The target is a lysozyme inhibitor LprI N-terminal domain-containing protein from Methylobacterium.

Target sequence: MKGAYPFALAGVAWIAIGTWAEARRASLQEDNPALRAGIEADLASRYCPGLRIDPERFRSFGQAHGLSHEDFFMKRRSAGLKQSIAATTQRLRQTPGSACDRLWADYGTAGHAAQLLKRM

Starting nanobody, numbered sequentially along the chain: QVQLQESGGGLVQAGGSLRLSCAASGSTFGTIFEGWYRQAPGKQRELLASIVADVFTRYADSVKDRFTISRDNAKNTVYLQINSLKPEDTAVYYCNSEVFGASGDINEYWGQGTQVTVSS

Modelled complex:
Amino acid sequence: MKGAYPFALAGVAWIAIGTWAEARRASLQEDNPALRAGIEADLASRYCPGLRIDPERFRSFGQAHGLSHEDFFMKRRSAGLKQSIAATTQRLRQTPGSACDRLWADYGTAGHAAQLLKRM
Amino acid sequence: QVQLQESGGGLVQAGGSLRLSCAASGSTFGTIFEGWYRQAPGKQRELLASIVADVFTRYADSVKDRFTISRDNAKNTVYLQINSLKPEDTAVYYCNSEVFGASGDINEYWGQGTQVTVSS
């Protein structure tokens, strides 16, 4: 059992400084990493012709990763997630063909990140 | 900017049904969350239903089993089917969306509302 290490506060400067950096990093990355996949698949279903959410796969993915409907509210999103989604949105706006190909490669039936999309 | 326009409200007898529509126009690219609220006189605005990725829907307990939210991406329109209406459903109904802007900011938009009046 390693219950003593963080509260010892010995070397407070070291532990406190590292702890503050880790806490700030965690605060900036507090979103579930799978949440980006869900949002990007939804964007593809909205803006990529012929791409749609696969309902059963999406629900299974959300359950497997602990995603709930409430996680998709913008208030809970980290700055890093918001920046990633903004970049994806801009690619969809400016170069939709390549952006949609990338989203299909990431989230299609053979998607390396997840399989959340189907072709219609 | 985004403009949201609700329609489909009106006067209906108890037990009846209405289909509310929320048509979005303007800079709608980047929409990620859509919901329906209502506000009766003298009461706080309440969230009734929300939809994410066509597959994640949530409903307030007071309206589940009677209300259904859906989205038509091609028309930039969100619907609320409201069935088995009761006099206590009388309220102004509002739609709401959250939209990613070009700089990564998130903007929230509201329609002006549509009145639903249920007579006994």

All structures and outcomes here are computed predictions, and none has been confirmed by experiment.

The first mutant combines R to E at position 58 in CDR2 with F to V at position 100 in CDR3. R58 rests against target H69, and F100 against target M74, K82 and I85. The pair is predicted to strengthen binding and becomes the baseline. E58 adds a hydrogen bond to the backbone of target H69, V100 lies against target A86 and T89, and the backbones of binder V100 and G101 bond to target R93. These bonds may explain the gain, but neither replacement can be credited alone.

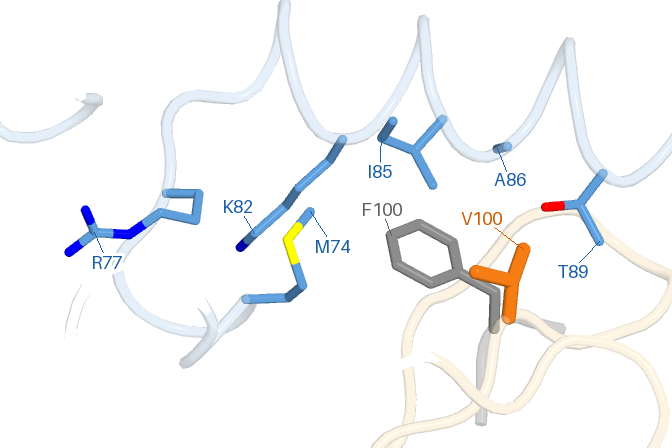
F to V at position 100, with the old side chain gray, the new one orange, and target M74, R77, K82, I85, A86 and T89 blue. In every panel, a dashed line is a polar contact in that particular model; the text counts only contacts that most of the models share.

Next comes G to A at position 104, a CDR3 residue that only grazes target A86. The replacement is predicted to be harmless but no help, so the baseline stays. Alanine grazes the same residue, suggesting that the extra methyl group has little to do.

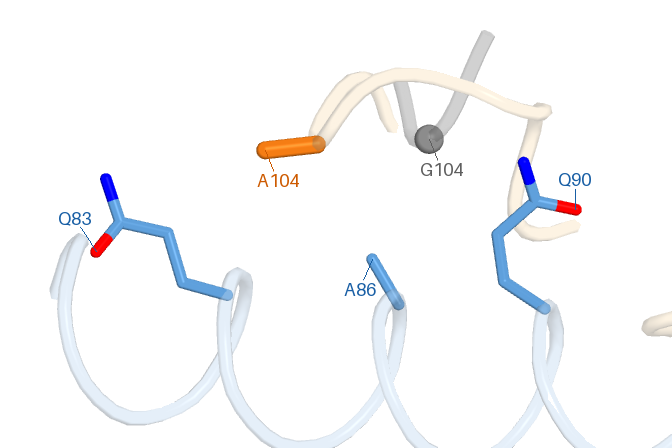
G to A at position 104, near target Q83, A86 and Q90.

G to L at position 101 replaces the glycine whose backbone bonds to target R93. This mutant performs about like the baseline in silico and is not kept. Leucine finds no lasting contact, but the binder shifts, bringing its F33, S50 and V52 against target I39, F73 and H69, respectively. That packing may offset the lost bond and some lost CDR1 contacts.

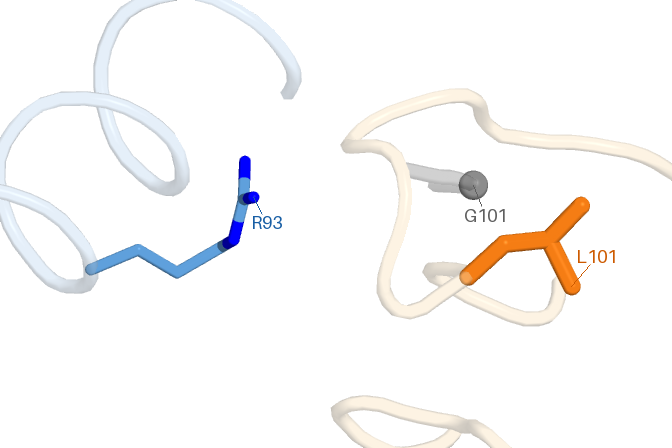
G to L at position 101, with target R93.

G to V at position 101 puts a shorter, branched side chain at the same contact with target R93. It is predicted to weaken binding. The bond disappears, as does the one from binder F29 to R93. Unlike leucine, valine brings no shift in pose, which may leave these losses uncompensated.

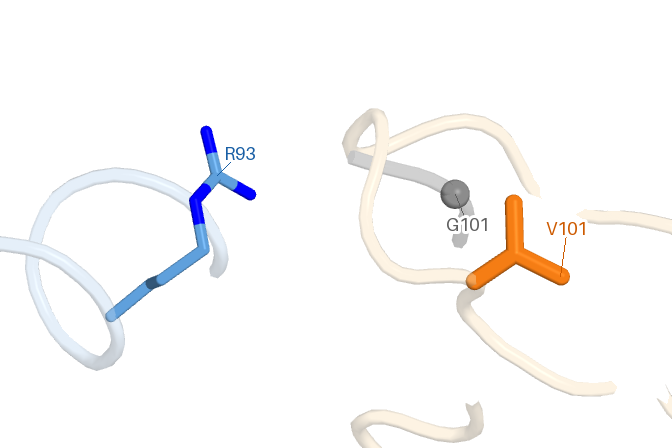
G to V at position 101, shown with target R93.

F to Y at position 56 adds a hydroxyl to a CDR2 ring that touches target F58, L67, S68, H69 and F72. The mutant is a better predicted binder, and Y56 joins the baseline. Tyrosine stays against target F58 and F72 and forms a hydrogen bond to the backbone of target L67. It probably suits this spot because it keeps the aromatic packing while offering a polar group to the neighboring loop.

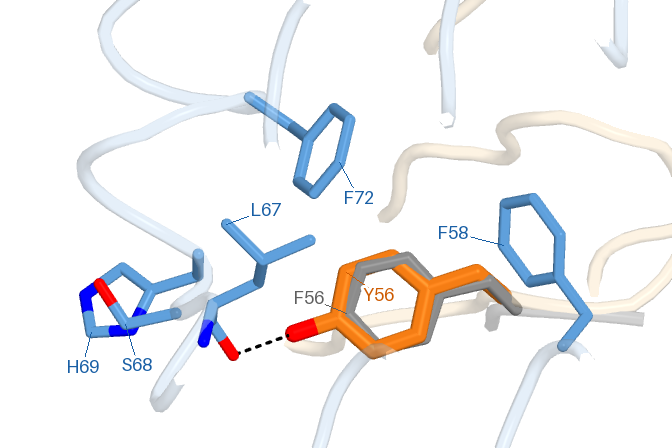
F to Y at position 56, among target F58, L67, S68, H69 and F72.

E to N at position 98 changes a CDR3 residue that, in this baseline, lies against target K75 and forms a salt bridge with target R77. By the model, the mutant is much less likely to bind. Asparagine bonds to the backbone of target F73, the pose shifts, and CDR1 loses contacts with target R46, I85 and R93. A shorter, neutral side chain cannot supply the salt bridge, which may help hold this pose.

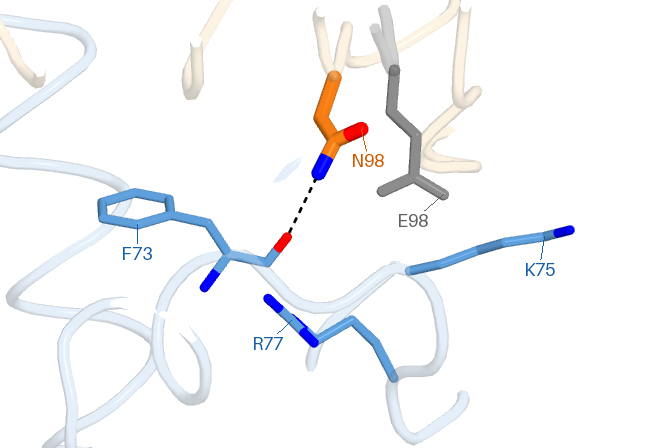
E to N at position 98, with target F73, K75 and R77.

G to T at position 101 puts a small polar residue where glycine bonds to target R93. It is predicted to be very harmful. Threonine has no stable partner, and binder T28 and G30 lose their backbone bonds to target Y47, while binder F29 loses its bond to R93. A disturbance in CDR3 seems able to loosen CDR1 as well.

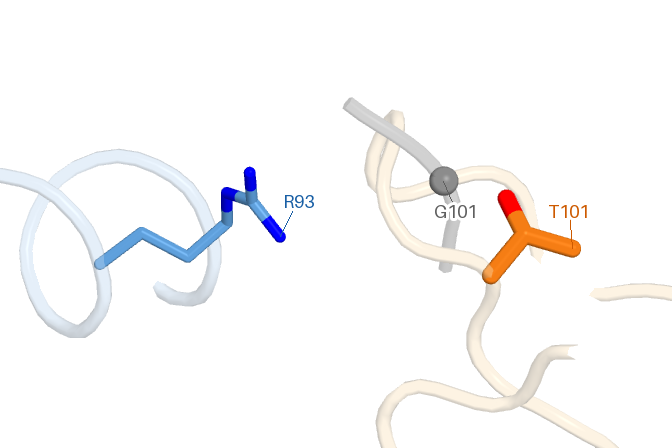
G to T at position 101, with target R93.

The next mutant carries I to F at position 32, V to I at position 55 and G to P at position 104. On the target, I32 touches I39, L43 and I85, V55 touches I53, P55 and F58, and G104 skims A86. The combination underperforms badly in silico. Of those partners, F32 keeps only I39, I55 keeps P55 and F58, and P104 keeps none. The larger side chains may fit poorly, or proline may constrain CDR3, but their effects cannot be separated.

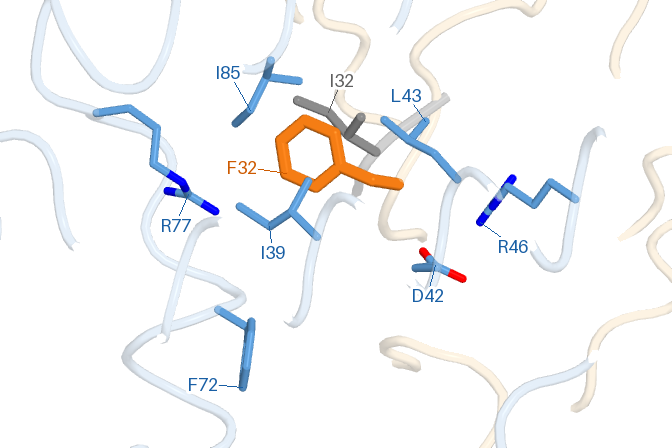
I to F at position 32, among target I39, D42, L43, R46, F72, R77 and I85.

G to K at position 30 alters a CDR1 glycine whose backbone bonds to target Y47. Binding is predicted to weaken sharply. Lysine lies against target R46 and Y47, but the backbone bonds from binder positions 28 and 30 to Y47 are gone. A new salt bridge from binder D54 to target R46 does not make up for it. The loop may need glycine's flexibility, and a positive charge beside R46 may also be unfavorable.

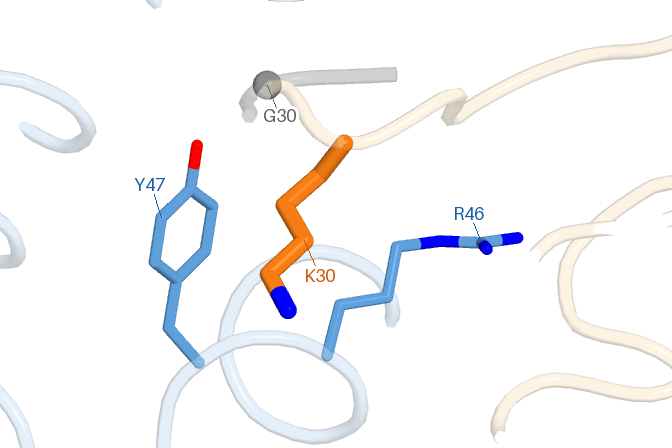
G to K at position 30 by target R46 and Y47, with the old binder overlaid on the new pose.

T to W at position 28 changes another residue that bonds to target Y47 through its backbone. The result is a far poorer predicted binder. Tryptophan settles on nothing, and binder I32 loses its packing against target L43 and I85. The bulky ring probably disturbs how CDR1 sits.

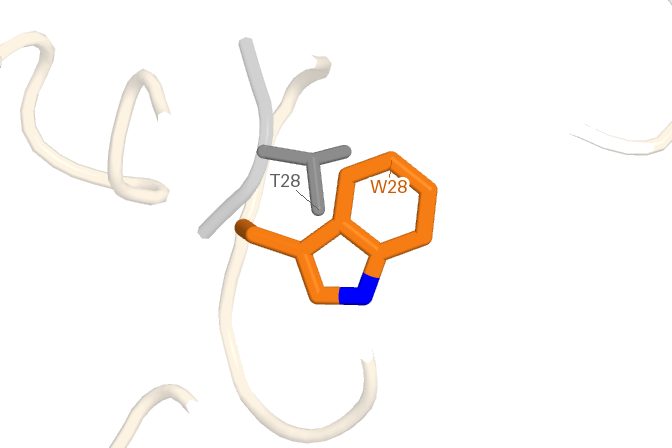
T to W at position 28, with the old binder overlaid on the new pose and no target residue close enough to draw.

G to M at position 101 places a flexible, unbranched side chain at the backbone contact with target R93. This is predicted to be harmful. Methionine only brushes target A86 and R93, and binder A53 loses its backbone bond to target D42. Such light contact seems a poor trade for the hydrogen bonding.

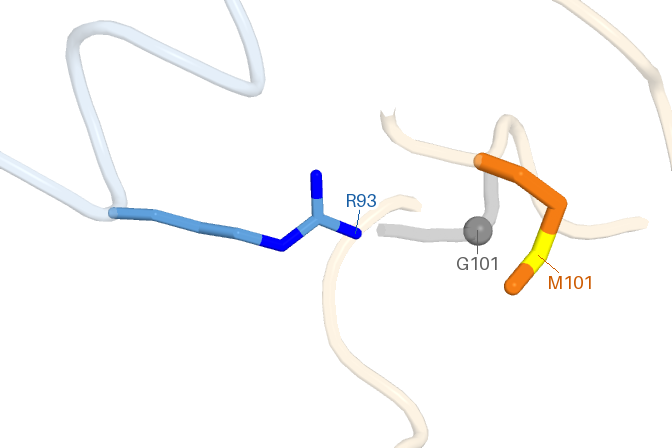
G to M at position 101, near target R93.

E to T at position 34 replaces the CDR1 glutamate that forms a salt bridge with target R46. The mutant underperforms in silico. Threonine makes no consistent contact, the pose shifts, and binder T31 loses contacts with target R46 and Y47. The likely cost is giving up a charge pair without enough in return.

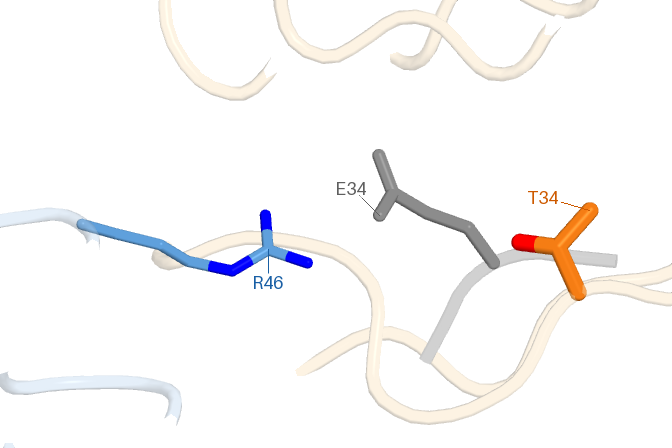
E to T at position 34, with target R46.

V to F at position 52 comes together with I to L at position 106. V52 touches target F72, and I106 touches target K82. The model rates this mutant less likely to bind. F52 reaches target G38, I39, D42, F58 and F72, but L106 hardly meets K82, and binder I32, L47 and A53 lose contacts. The ring may be crowding its neighbors in this pose, though leucine could share the blame.

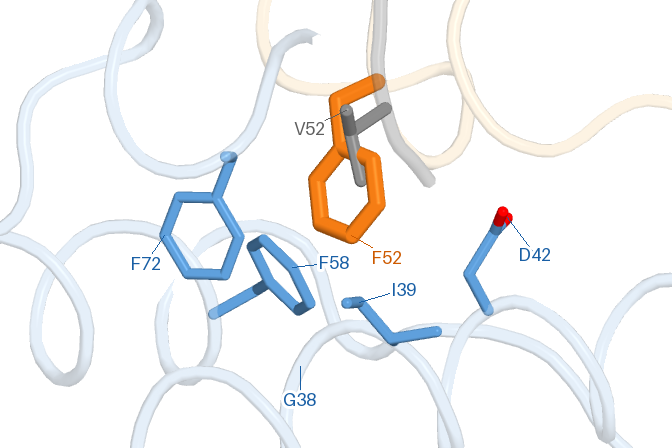
V to F at position 52, among target G38, I39, D42, F58 and F72.

G to Q at position 101 brings a long polar side chain to the site that bonds to target R93. It is predicted to weaken binding greatly. Glutamine gains no steady partner, while binder F29 and T31 lose their backbone bonds to target R93 and R46. As with threonine, the damage appears to spread to CDR1.

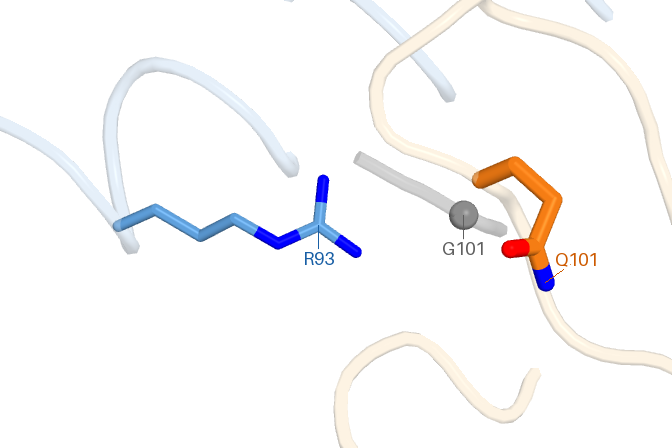
G to Q at position 101, shown with target R93.

G to I at position 101 swaps the same glycine, bonded to target R93, for a branched hydrophobic residue. This mutant is a much poorer predicted binder. Isoleucine merely grazes R93, and binder V55 leaves target I53. These modest contact changes do not explain the size of the drop.

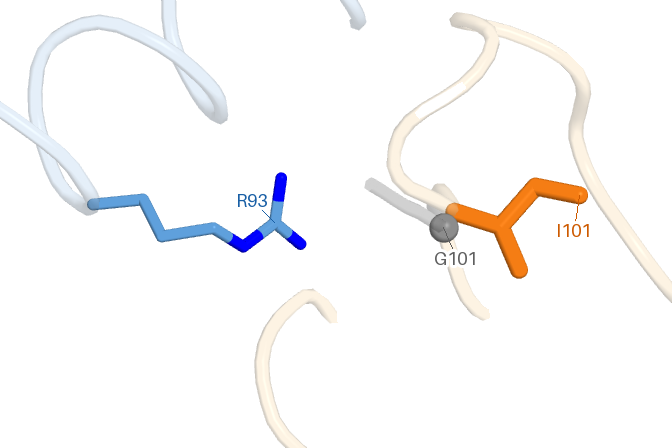
G to I at position 101, near target R93.

Another mutant joins E to T at position 34, V to F at position 52 and I to L at position 106. The old residues contact target R46, F72 and K82, respectively. Together the replacements outperform the baseline in silico, and all are carried forward. In a shifted pose, F52 nestles among target L35, G38, I39, F58 and L67, and L106 meets target L81. T34 lightly touches target H69, which gains a hydrogen bond from binder Y37. Since T34 alone and the F52/L106 pair each underperform, the effects are not additive. Perhaps releasing the salt bridge to R46 lets the binder move to where the ring fits.

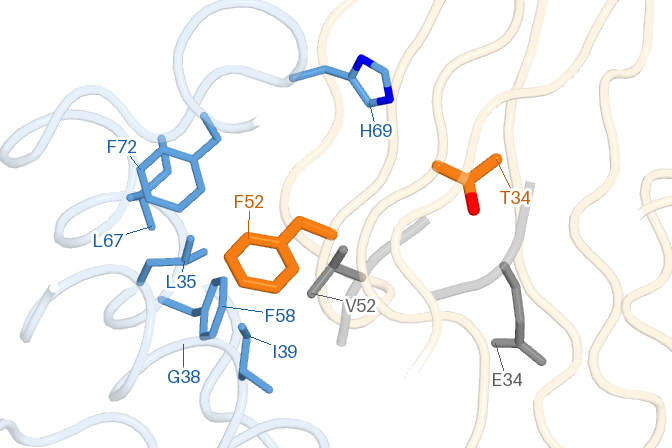
V to F at position 52 and E to T at position 34, with target L35, G38, I39, F58, L67, H69 and F72.

On this new baseline, S to P at position 50 changes a CDR2 residue lying against target H69. It is predicted to be strongly harmful. Proline loses that contact, binder Y37 also parts from H69, and binder F52 leaves target L67. With its rigid ring and no backbone NH, proline may distort the strand that supports this patch.

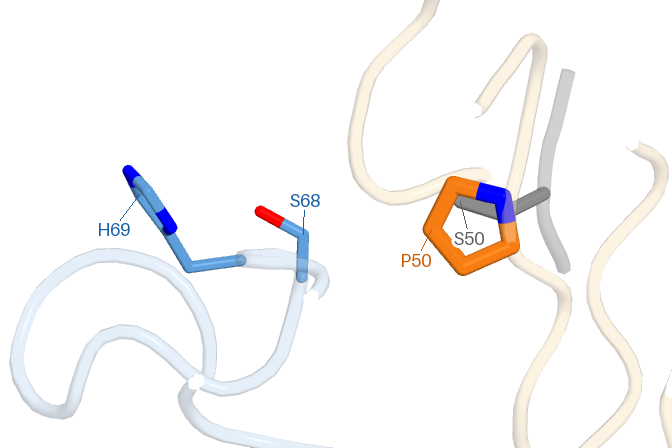
S to P at position 50, with target S68 and H69.

F to A at position 33 is paired with E to D at position 58. F33 presses against target H69 and F72, whereas E58 only skims target L67, S68 and H69. The pair is predicted to weaken binding. The pose shifts, A33 meets target F73 and M74, and D58 touches H69, but binder Y37 loses its hold on that histidine. Removing the aromatic ring is a plausible cause, although neither replacement is tested alone.

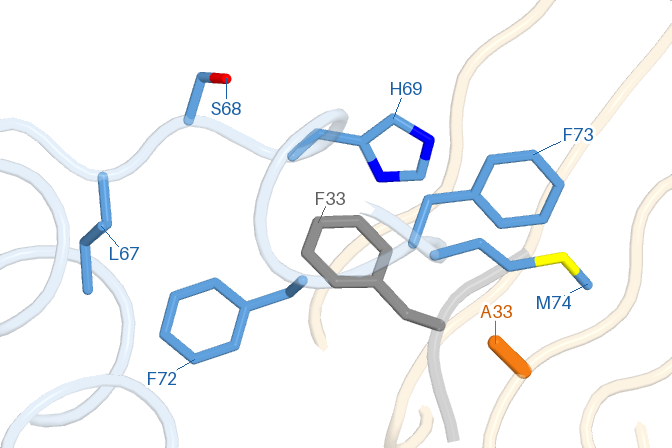
F to A at position 33, among target L67, S68, H69, F72, F73 and M74.

E to N at position 98 returns, with the glutamate now lying against target F73. Here it is predicted to be helpful, and it is kept. N98 sits against target F72, binder E58 bonds to the backbone of target H69, and the backbone of binder L106 bonds to target K82. In this pose E98 has no salt bridge with target R77 to lose, which probably explains why the same replacement fares so differently.

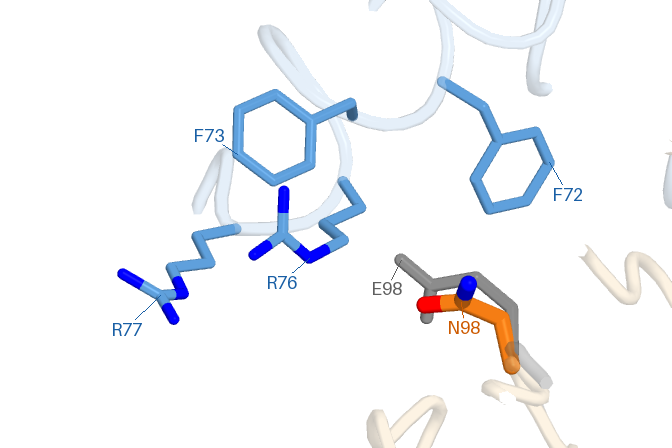
E to N at position 98, with target F72, F73, R76 and R77.

That mutant is the best design overall and a far better predicted binder than the starting nanobody. It carries T34, F52, Y56, E58, N98, V100 and L106.

Final sequence: QVQLQESGGGLVQAGGSLRLSCAASGSTFGTIFTGWYRQAPGKQRELLASIFADVYTEYADSVKDRFTISRDNAKNTVYLQINSLKPEDTAVYYCNSNVVGASGDLNEYWGQGTQVTVSS

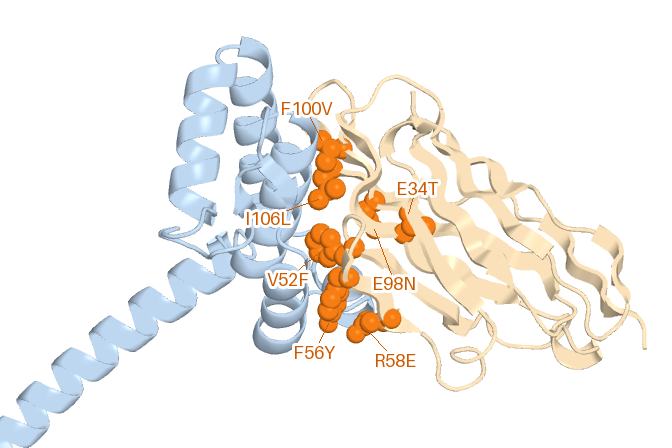
The final complex, with the target pale blue, the binder pale orange and the side chains that differ from the start as orange spheres.

For this target, the predictions favor a hydrophobic, largely aromatic center. Binder I32, F33, F52, V55 and Y56 cover the surface around target I39, F58, L67 and F72. Tyrosine is preferred to phenylalanine at 56, while phenylalanine at 52 is favored only in the combination with T34 and L106. Nearby, binder F29 lies against target Y47, T89 and R93, and the aliphatic V100 and L106 meet target I85 and L81.

Polar contacts surround that center. The backbones of binder F29, T31 and A102 bond to target Y47, R46 and R93, and binder S50 and E58 engage target H69. Binder R71 pairs with target D42, and binder E108 with target R76 and R77, though neither is tested by replacement. The smaller, neutral T34 and N98 suit the final pose, whereas the earlier pose favors glutamate at both positions.

The predictions argue against tryptophan at 28, lysine at 30, proline at 50, and shrinking 33 and 58 together. They favor leaving glycine at 101, where no replacement tried improves on it and only leucine is tolerated. They also disfavor removing a salt bridge on its own, although a replacement rejected in one pose can be worth trying again once the pose changes.